The target is a DUF5615 domain-containing protein from the Bacteroidota/Chlorobiota group, possibly one domain of it: MKIVADESVDYEIVTSLRKNDYIVLAIDELMKSADDERVLNFALQENSMLITEDKDFGELVYRLKKAHLGIVLIRLSGLDSKSKSEIVIKSFKENFEIMKNSFSVISPNLTRIKK

The starting binder is an antibody Fv: VH: QVQLVQSGAEVKKPGSSVKVSCKASGGTYLSKFFGWVRQAPGQGLEWVGSVRRALREANYARKFQGRVTITADKSSNIAYMELTSLRFEDTAVYYCARNSPHYEKDEIIVLNLMLGVWGQGTTVTVSS VL: QSALTQPPSASGSPGQSVTISCTGTYNDIGDDYSVSWYQQHAGKVPKLMIFEDDERLSGVPDRFSGSKSGNTASLTVSGLQAEDEADYYCSSGSFAKSKEVFGGGTKLTVL

Structure prediction before any mutation:
């Protein structure tokens, strides 16, 4: 399963995921200024989990019960890029399989996963 | 639900080593974190260290650095804590613990640092 | 010596509120750290009560509450009951830094 990162995701997170053998499709590289629905449909077409730092986008997809293969909302604002990347990588290595087809929220010391 | 079952009590001489095992069973194994905490008679809880199998990472409290090795077996959900060069003050109950899912209204909560599941403890007595 | 300082004891009468403090340096309990609280009755294994500074584990009575301000965390037990007599430990951890520390514990006595 691949990962789609929307434009809100810190590029250091994208780079770090790739260094850890995850296939990341970054919207900023592929289709700048794509709207939220186009990004979500692209993730589905590419058989991918969607990661975002945009709280409103992530929660809207969950609340409206839109189809997805996993949504990961990264809530690490206030941390530097190195710390954000460290946390995301550690959480992915521990939780990737359970985050599939789930709505997940990564906080500095906690990952929440909802079915 | 996840249960942790530890190996039995040990009586050891000063200068020897002990290896305590902790087997996770039941429930879904969602995290490969094992923490170790000890408690000497009449004393408080003391952090020993941890292992995160998925990260290939072990961390030790500075007091135990150089004397403790914490490992986890990939295929059997067993963690081990080995303490070497035993002293009389190492007499304690040694607990393994790990994070486990905390359910809130059919939600899975994965807590990276909390010790939600505890083993029964293993008494290690260091005596001449 | 514990990285987190708790009072060695605390006491209160039934129905009163008691607050147990947990203080450390920024590098042990600062902004990037998550505080948990554990209850241990005599002869029993520790039991997690509070996590993420102020969240109660399911099944923990709402008279137990946690908070954190600056480098000090607090556990408050309101409406004190006889069964609350136990030892209480704070812990602080950082996932990013792979660091965990414990307080020395507080013996809570119900008068």
């Amino acid at each position: 399963m691949k990962i789609v990162a929307d434009e809100s995701v810190d590029y250091e997170i994208v780079t770090s995921l790739r260094k850890n053998d995850y296939i990341v499709l970054a919207i900023d590289e592929l289709m700048k200024s794509a709207d939220d629905e186009r990004v979500l449909n692209f993730a589905l077409q590419e058989n991918s989990m969607l990661i975002t730092e945009d709280k409103d986008f992530g929660e809207l997809v969950y609340r409206l019960k839109k189809a997805h293969l996993g949504i990961v909302l990264i809530r690490l604002s206030g941390l530097d890029s190195k710390s954000k990347s460290e946390i995301v990588i550690k959480s992915f290595k521990e939780n990737f399989e359970i985050m599939k087809n789930s709505f997940s929220v990564i906080s500095p010391n906690l990952t929440r996963i909802k079915k | 639900q996840v249960q942790l079952v530890q190996s039995g009590a040990e009586v050891k001489k000063p200068g020897s080593s002990v290896k305590v095992s902790c087997k996770a069973s039941g429930g879904t194994y969602l995290s490969k974190f094992f923490g170790w905490v000890r408690q000497a008679p009449g004393q408080g809880l003391e952090w020993v260290g941890s292992v995160r199998r998925a990260l290939r990472e072990a961390n030790y409290a500075r007091k135990f650095q150089g004397r403790v090795t914490i490992t986890a077996d990939k295929s059997s959900n067993i963690a081990y804590m080995e303490l070497t060069s035993l002293r009389f003050e190492d007499t304690a109950v040694y607990y393994c613990a790990r994070n486990s899912p905390h359910y809130e209204k059919d939600e899975i909560i994965v807590l990276n640092l909390m010790l939600g599941v505890w083993g029964q403890g293993t008494t290690v007595t260091v005596s001449s | 010596q514990s990285a987190l300082t708790q009072p060695p004891s605390a006491s209160g009468s039934p129905g009163q509120s008691v607050t147990i403090s947990c203080t450390g340096t920024y590098n042990d309990i600062g902004d990037d750290y998550s505080v948990s609280w554990y209850q241990q009755h005599a002869g029993k294994v520790p039991k997690l009560m509070i996590f993420e500074d102020d969240e109660r584990l399911s099944g923990v009575p709402d008279r137990f509450s946690g908070s954190k301000s600056g480098n000090t965390a607090s556990l408050t037990v309101s409406g004190l009951q006889a069964e609350d007599e136990a030892d209480y430990y704070c812990s602080s951890g950082s996932f990013a830094k792979s660091k965990e520390v414990f307080g020395g514990g507080t013996k809570l006595t119900v008068l």

Numbering runs sequentially along each chain. Binder residues are labelled VH or VL, and unlabelled residues belong to the target. All structures and outcomes here are computed predictions, judged at the interface, and none is measured.

The site combines a helical face with a strand near the target's C-terminus. CDR-H3 runs along that strand, with VH I108 and VH V110 making backbone hydrogen bonds to I113 and T111. CDR-H2 meets the helix at K90, K93 and E94. CDR-L3 covers I87 and K90, and both binder chains reach N109, in the loop before the strand. Each trial is made from, and compared with, the best design so far, called the reference.

The first trial, VL S34L, gives a large predicted loss. This CDR-L1 serine rests against N109, and with leucine the complex can no longer be placed with confidence. There are no new contacts to interpret, but a reasonable inference is that a larger, nonpolar side chain fits poorly beside the asparagine.

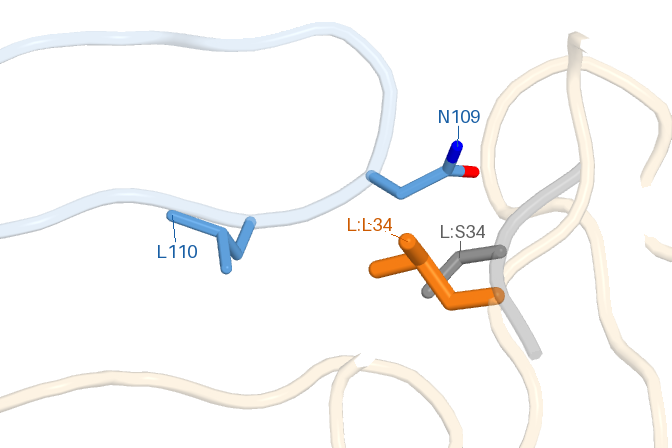
VL S34L near target N109 and L110, with the old side chain gray, the new one orange and target residues blue. Dashes in these pictures mark polar contacts in a single prediction; the text counts only contacts that most of the models share.

VH I108V + VL E55Y is predicted to be harmless, with no gain either. In CDR-H3, valine gives up the isoleucine's contact with I98 but keeps the backbone pairing with I113. In CDR-L2, tyrosine replaces a salt bridge to R112 with a glancing contact. Both lost interactions seem dispensable in this combination. The starting design remains the reference.

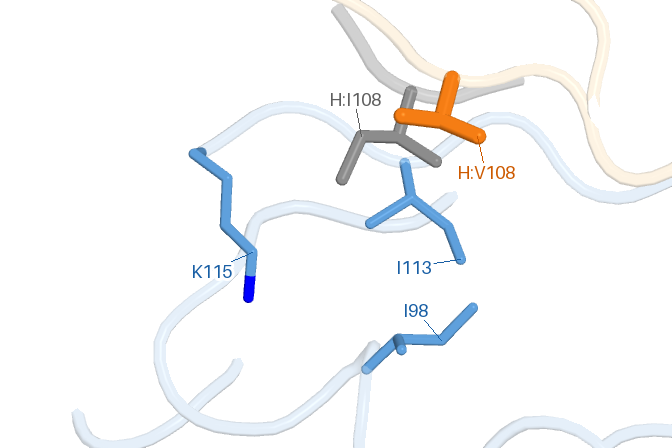
VH I108V with target I98, I113 and K115.

With VH I109E + VL F95W, the modelled interface deteriorates sharply. VH I109 lies against R112, while VL F95 in CDR-L3 contacts I87, K90 and N109. The variant has no reliable docked arrangement. Glutamate might look like a good partner for arginine, but it sacrifices nonpolar surface, and tryptophan may be too large for the phenylalanine's space. Either swap could be responsible.

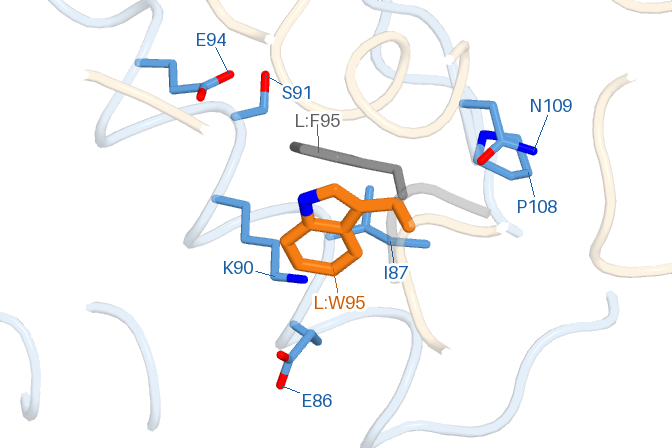
VL F95W, laid onto the earlier design's pose, with target E86, I87, K90, S91, E94, P108 and N109.

VH E57W + VH V110Q scores far below the reference. The CDR-H2 glutamate only grazes K90, and tryptophan finds no lasting partner. Glutamine at VH 110 keeps the backbone bond to T111 and trades valine's packing against N95 for a hydrogen bond. Nearby, VH E107 loses its salt bridge to K114. Valine's preference for extended backbones may matter here, though the two swaps cannot be separated.

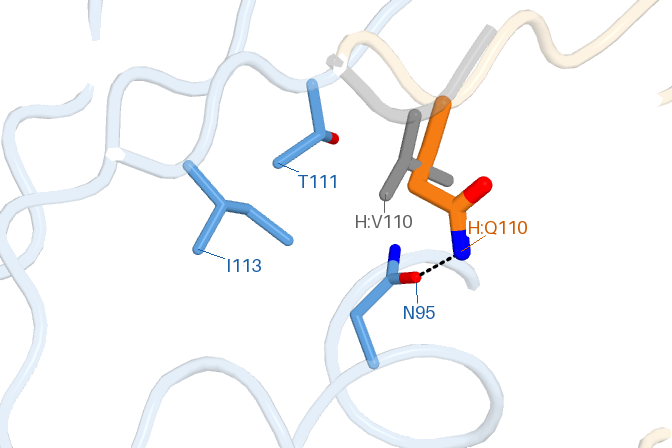
VH V110Q with target N95, T111 and I113.

VH L55I + VL F95H also underperforms badly in silico. Isoleucine in CDR-H2 still lies against K90 and K93, and histidine still reaches I87, K90 and N109. However, the backbone hydrogen bond from VL 95 to K90 disappears, while VH E57 gains a salt bridge to that lysine. A smaller, more polar ring may seat CDR-L3 less well, but the altered branching at VH 55 could also contribute.

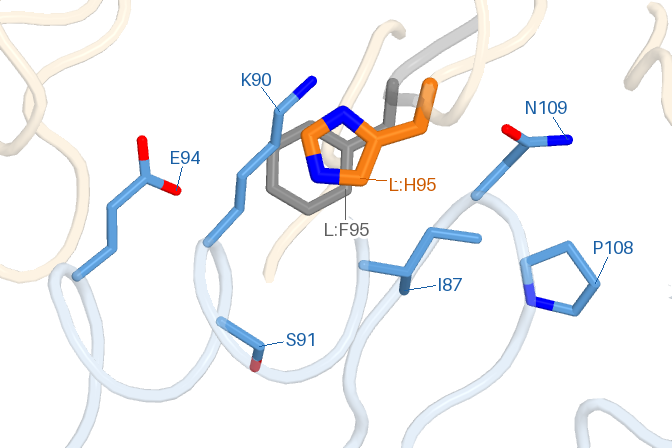
VL F95H with target I87, K90, S91, E94, P108 and N109.

On its own, VH N112V is predicted to be very harmful. The CDR-H3 asparagine sits against N109. Valine keeps that contact and adds L110, yet the salt bridge between VH E107 and K114 is lost. An effect several residues away suggests that the swap disturbs how the loop lies along the target strand.

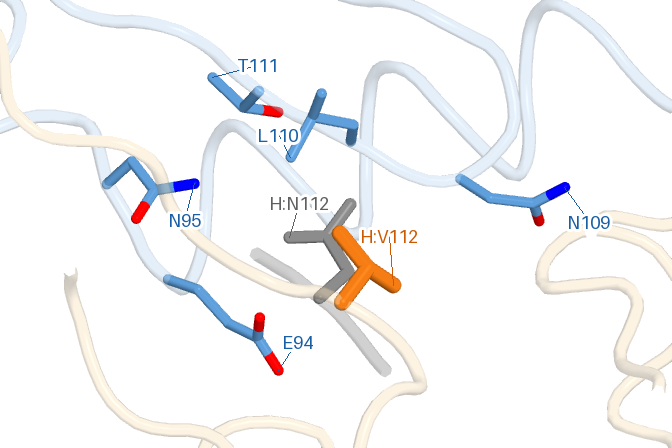
VH N112V with target E94, N95, N109, L110 and T111.

VH K32Y brings a predicted gain. Neither lysine nor tyrosine at this CDR-H1 position holds a steady contact with the target, so direct interactions do not explain the result. The aromatic ring may help support the neighbouring loops, but that is conjecture. The swap is carried forward in the new reference.

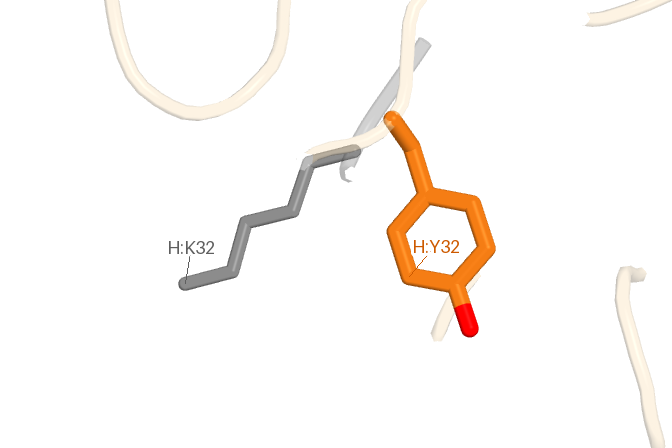
VH K32Y, with no target residue close enough to be drawn.

VH L55V scores below this reference. Like leucine, valine touches K90 and K93. Its neighbour VH A54 shifts from E94 to K93, and VH E57 picks up a salt bridge to K90 without rescuing the design. Lysines offer long hydrocarbon stems for packing, and leucine plausibly covers them better than a residue branched close to the backbone. That would also fit the earlier isoleucine variant.

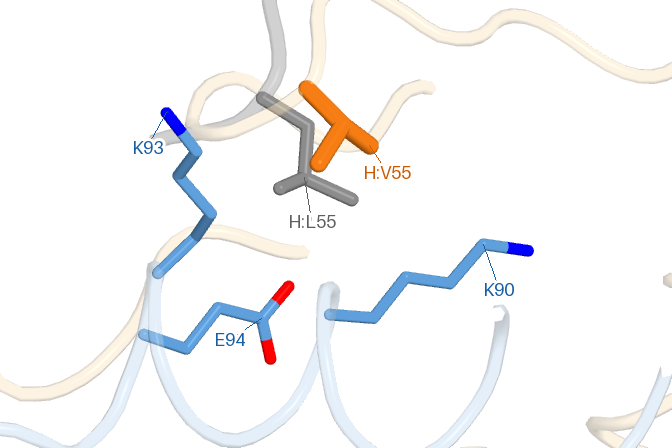
VH L55V with target K90, K93 and E94.

The pair VH L111R + VL S98W produces a large predicted loss. Beforehand, the CDR-H3 leucine meets L110 and the CDR-L3 serine hydrogen bonds to K90. Afterwards, the prediction settles on no dependable complex. Arginine brings charge beside a hydrophobic residue, and tryptophan replaces a small hydroxyl-bearing side chain with a bulky ring. Both are plausible causes, and neither is isolated.

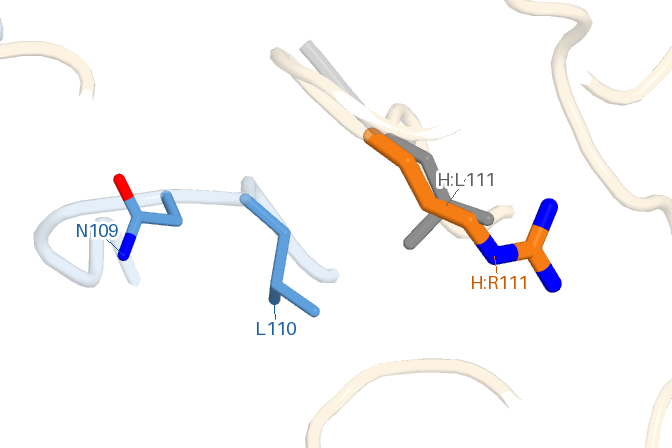
VH L111R with target N109 and L110.

VL S34F is predicted to be strongly harmful. Phenylalanine keeps the serine's contact with N109 and extends to P108, but its neighbours pay for this. VL D32 and VL F95 lose their backbone hydrogen bonds to N109, and VL F95 stops packing against it. Together with the leucine result, this suggests that bulk at VL 34 disrupts the arrangement around N109.

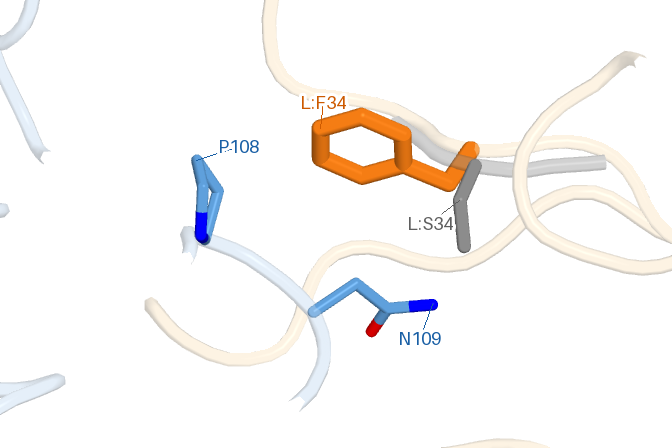
VL S34F with target P108 and N109.

With VH N112Y, the modelled interface deteriorates severely. In the current reference, asparagine packs against N109 and bonds to its backbone through both main chain and side chain. Tyrosine keeps the packing and the main-chain bond, touches L110, and hydrogen bonds to S91 and T111, but the side-chain bond to N109 is gone. Valine cannot make that bond either, so a compact amide probably suits this position better than extra contacts do.

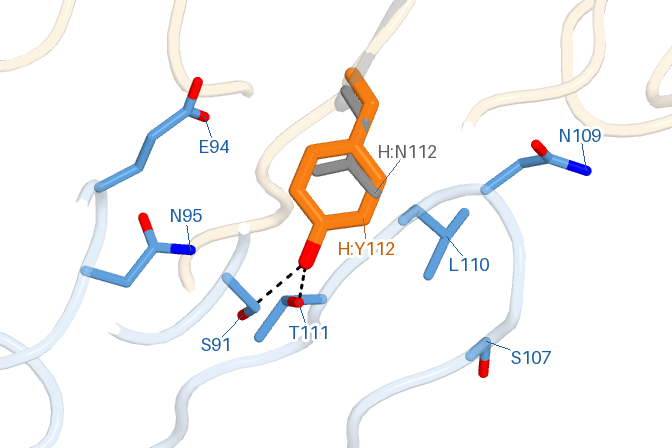
VH N112Y with target S91, E94, N95, S107, N109, L110 and T111.

VL Y33Q underperforms the reference in silico. Tyrosine and glutamine both only brush N109, so the target contacts leave the loss unexplained. The ring may help shape CDR-L1, where its neighbours VL D32 and VL S34 engage N109 directly.

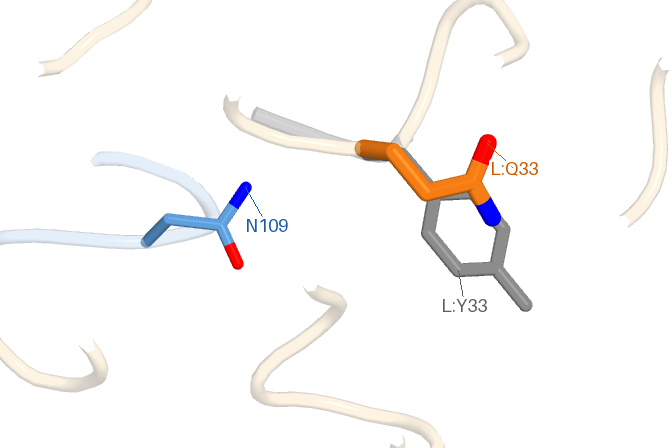
VL Y33Q with target N109.

VH I109L + VL E52L scores about level with the reference and is not kept. Leucine at VH 109 meets L110 and R112, just as isoleucine does. In CDR-L2, leucine takes over the glutamate's contact with L110. Both positions seem to accept an aliphatic side chain, although the added hydrophobicity beside L110 brings no evident benefit in this pair.

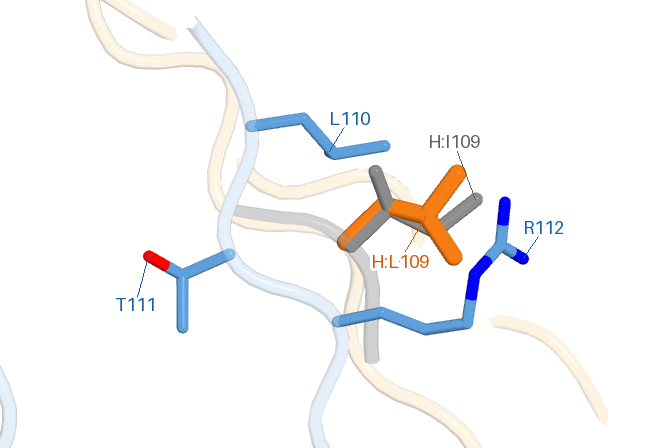
VH I109L with target L110, T111 and R112.

VH L113V + VH G116N is predicted to be helpful. Both positions lie in CDR-H3. Leucine at VH 113 scarcely reaches N109, whereas the shorter valine packs against it. VH 116 has no persistent target contact before or after. VL S34 gains a hydrogen bond to N109, and VH L111 leaves L110. The loop may be settling more closely around N109, but neither swap can claim the credit alone. Both enter the new reference.

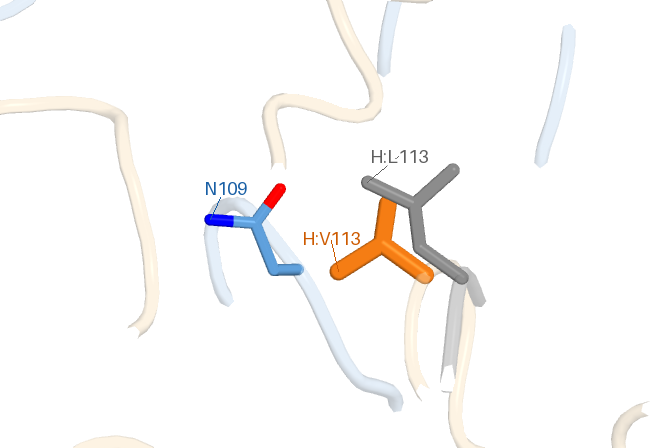
VH L113V with target N109.

VH R52Y scores far below that design. The CDR-H2 arginine forms a salt bridge with E94, and the uncharged tyrosine makes no stable target contact. VH A54 also leaves E94, VH Y29 loses a hydrogen bond to N95, and VL F95 loses its backbone bond to K90. VH L111 regains L110, but that does not compensate. The charge pair appears to position the binder along the whole helical face.

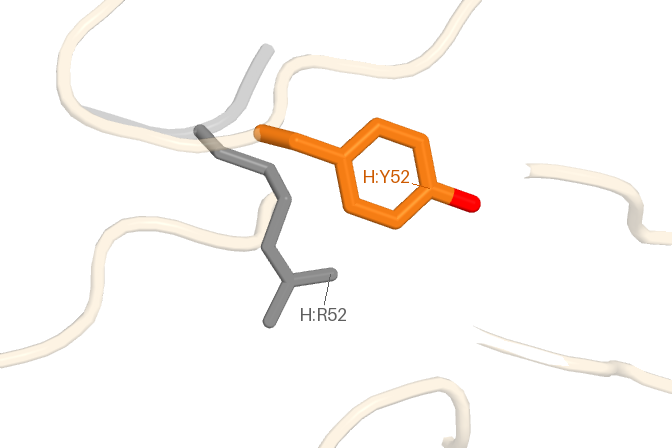
VH R52Y, with the old binder laid onto the new pose and no target residue close enough to be drawn.

VH L111N leaves the modelled interface about as good as before. Leucine now only skims N109, and asparagine makes contact with L110 instead, while VH V110 loses its packing on N95 and VH N112 its packing on N109. In this background, VH 111 apparently need not be hydrophobic. The reference is unchanged.

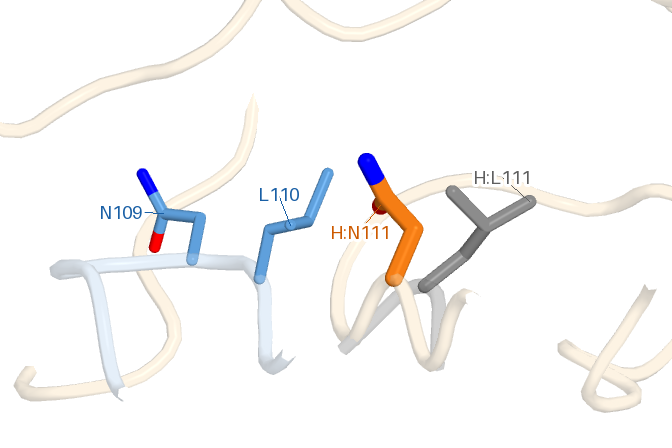
VH L111N with target N109 and L110.

The best design overall carries VH K32Y + VH L113V + VH G116N. It scores far above the start, and its interface is predicted with confidence: VH: QVQLVQSGAEVKKPGSSVKVSCKASGGTYLSYFFGWVRQAPGQGLEWVGSVRRALREANYARKFQGRVTITADKSSNIAYMELTSLRFEDTAVYYCARNSPHYEKDEIIVLNVMLNVWGQGTTVTVSS VL: QSALTQPPSASGSPGQSVTISCTGTYNDIGDDYSVSWYQQHAGKVPKLMIFEDDERLSGVPDRFSGSKSGNTASLTVSGLQAEDEADYYCSSGSFAKSKEVFGGGTKLTVL

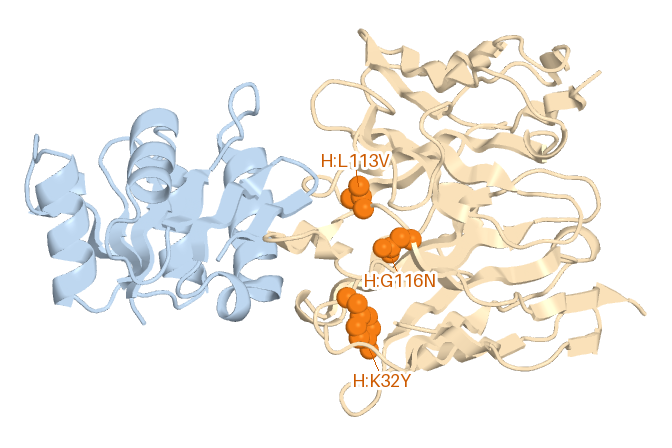
The whole final complex, with the target pale blue, the binder pale orange and side chains that differ from the start as orange spheres.

For this target, the predictions favor a CDR-H3 that pairs its backbone with N109, T111 and I113, together with a close fit around N109. That fit calls for a small polar serine at VL 34 and asparagine at VH 112. Valine at VH 113 with asparagine at VH 116 is favored as a pair. On the helix, the preferred residues are arginine at VH 52 opposite E94 and leucine at VH 55 against K90 and K93. Tyrosine is favored at VH 32 and VL 33, despite little or no target contact.

It also seems prudent to keep VL F95, VL S98 and VH V110, although the evidence for them comes only from paired swaps. There is more latitude at VH 108, VH 109, VH 111, VL 52 and VL 55, each of which accepts at least one substitution. The predictions argue against crowding N109 with large side chains, removing the positive charge facing E94, and trading the existing hydrogen bonds to N109 for additional surface contact.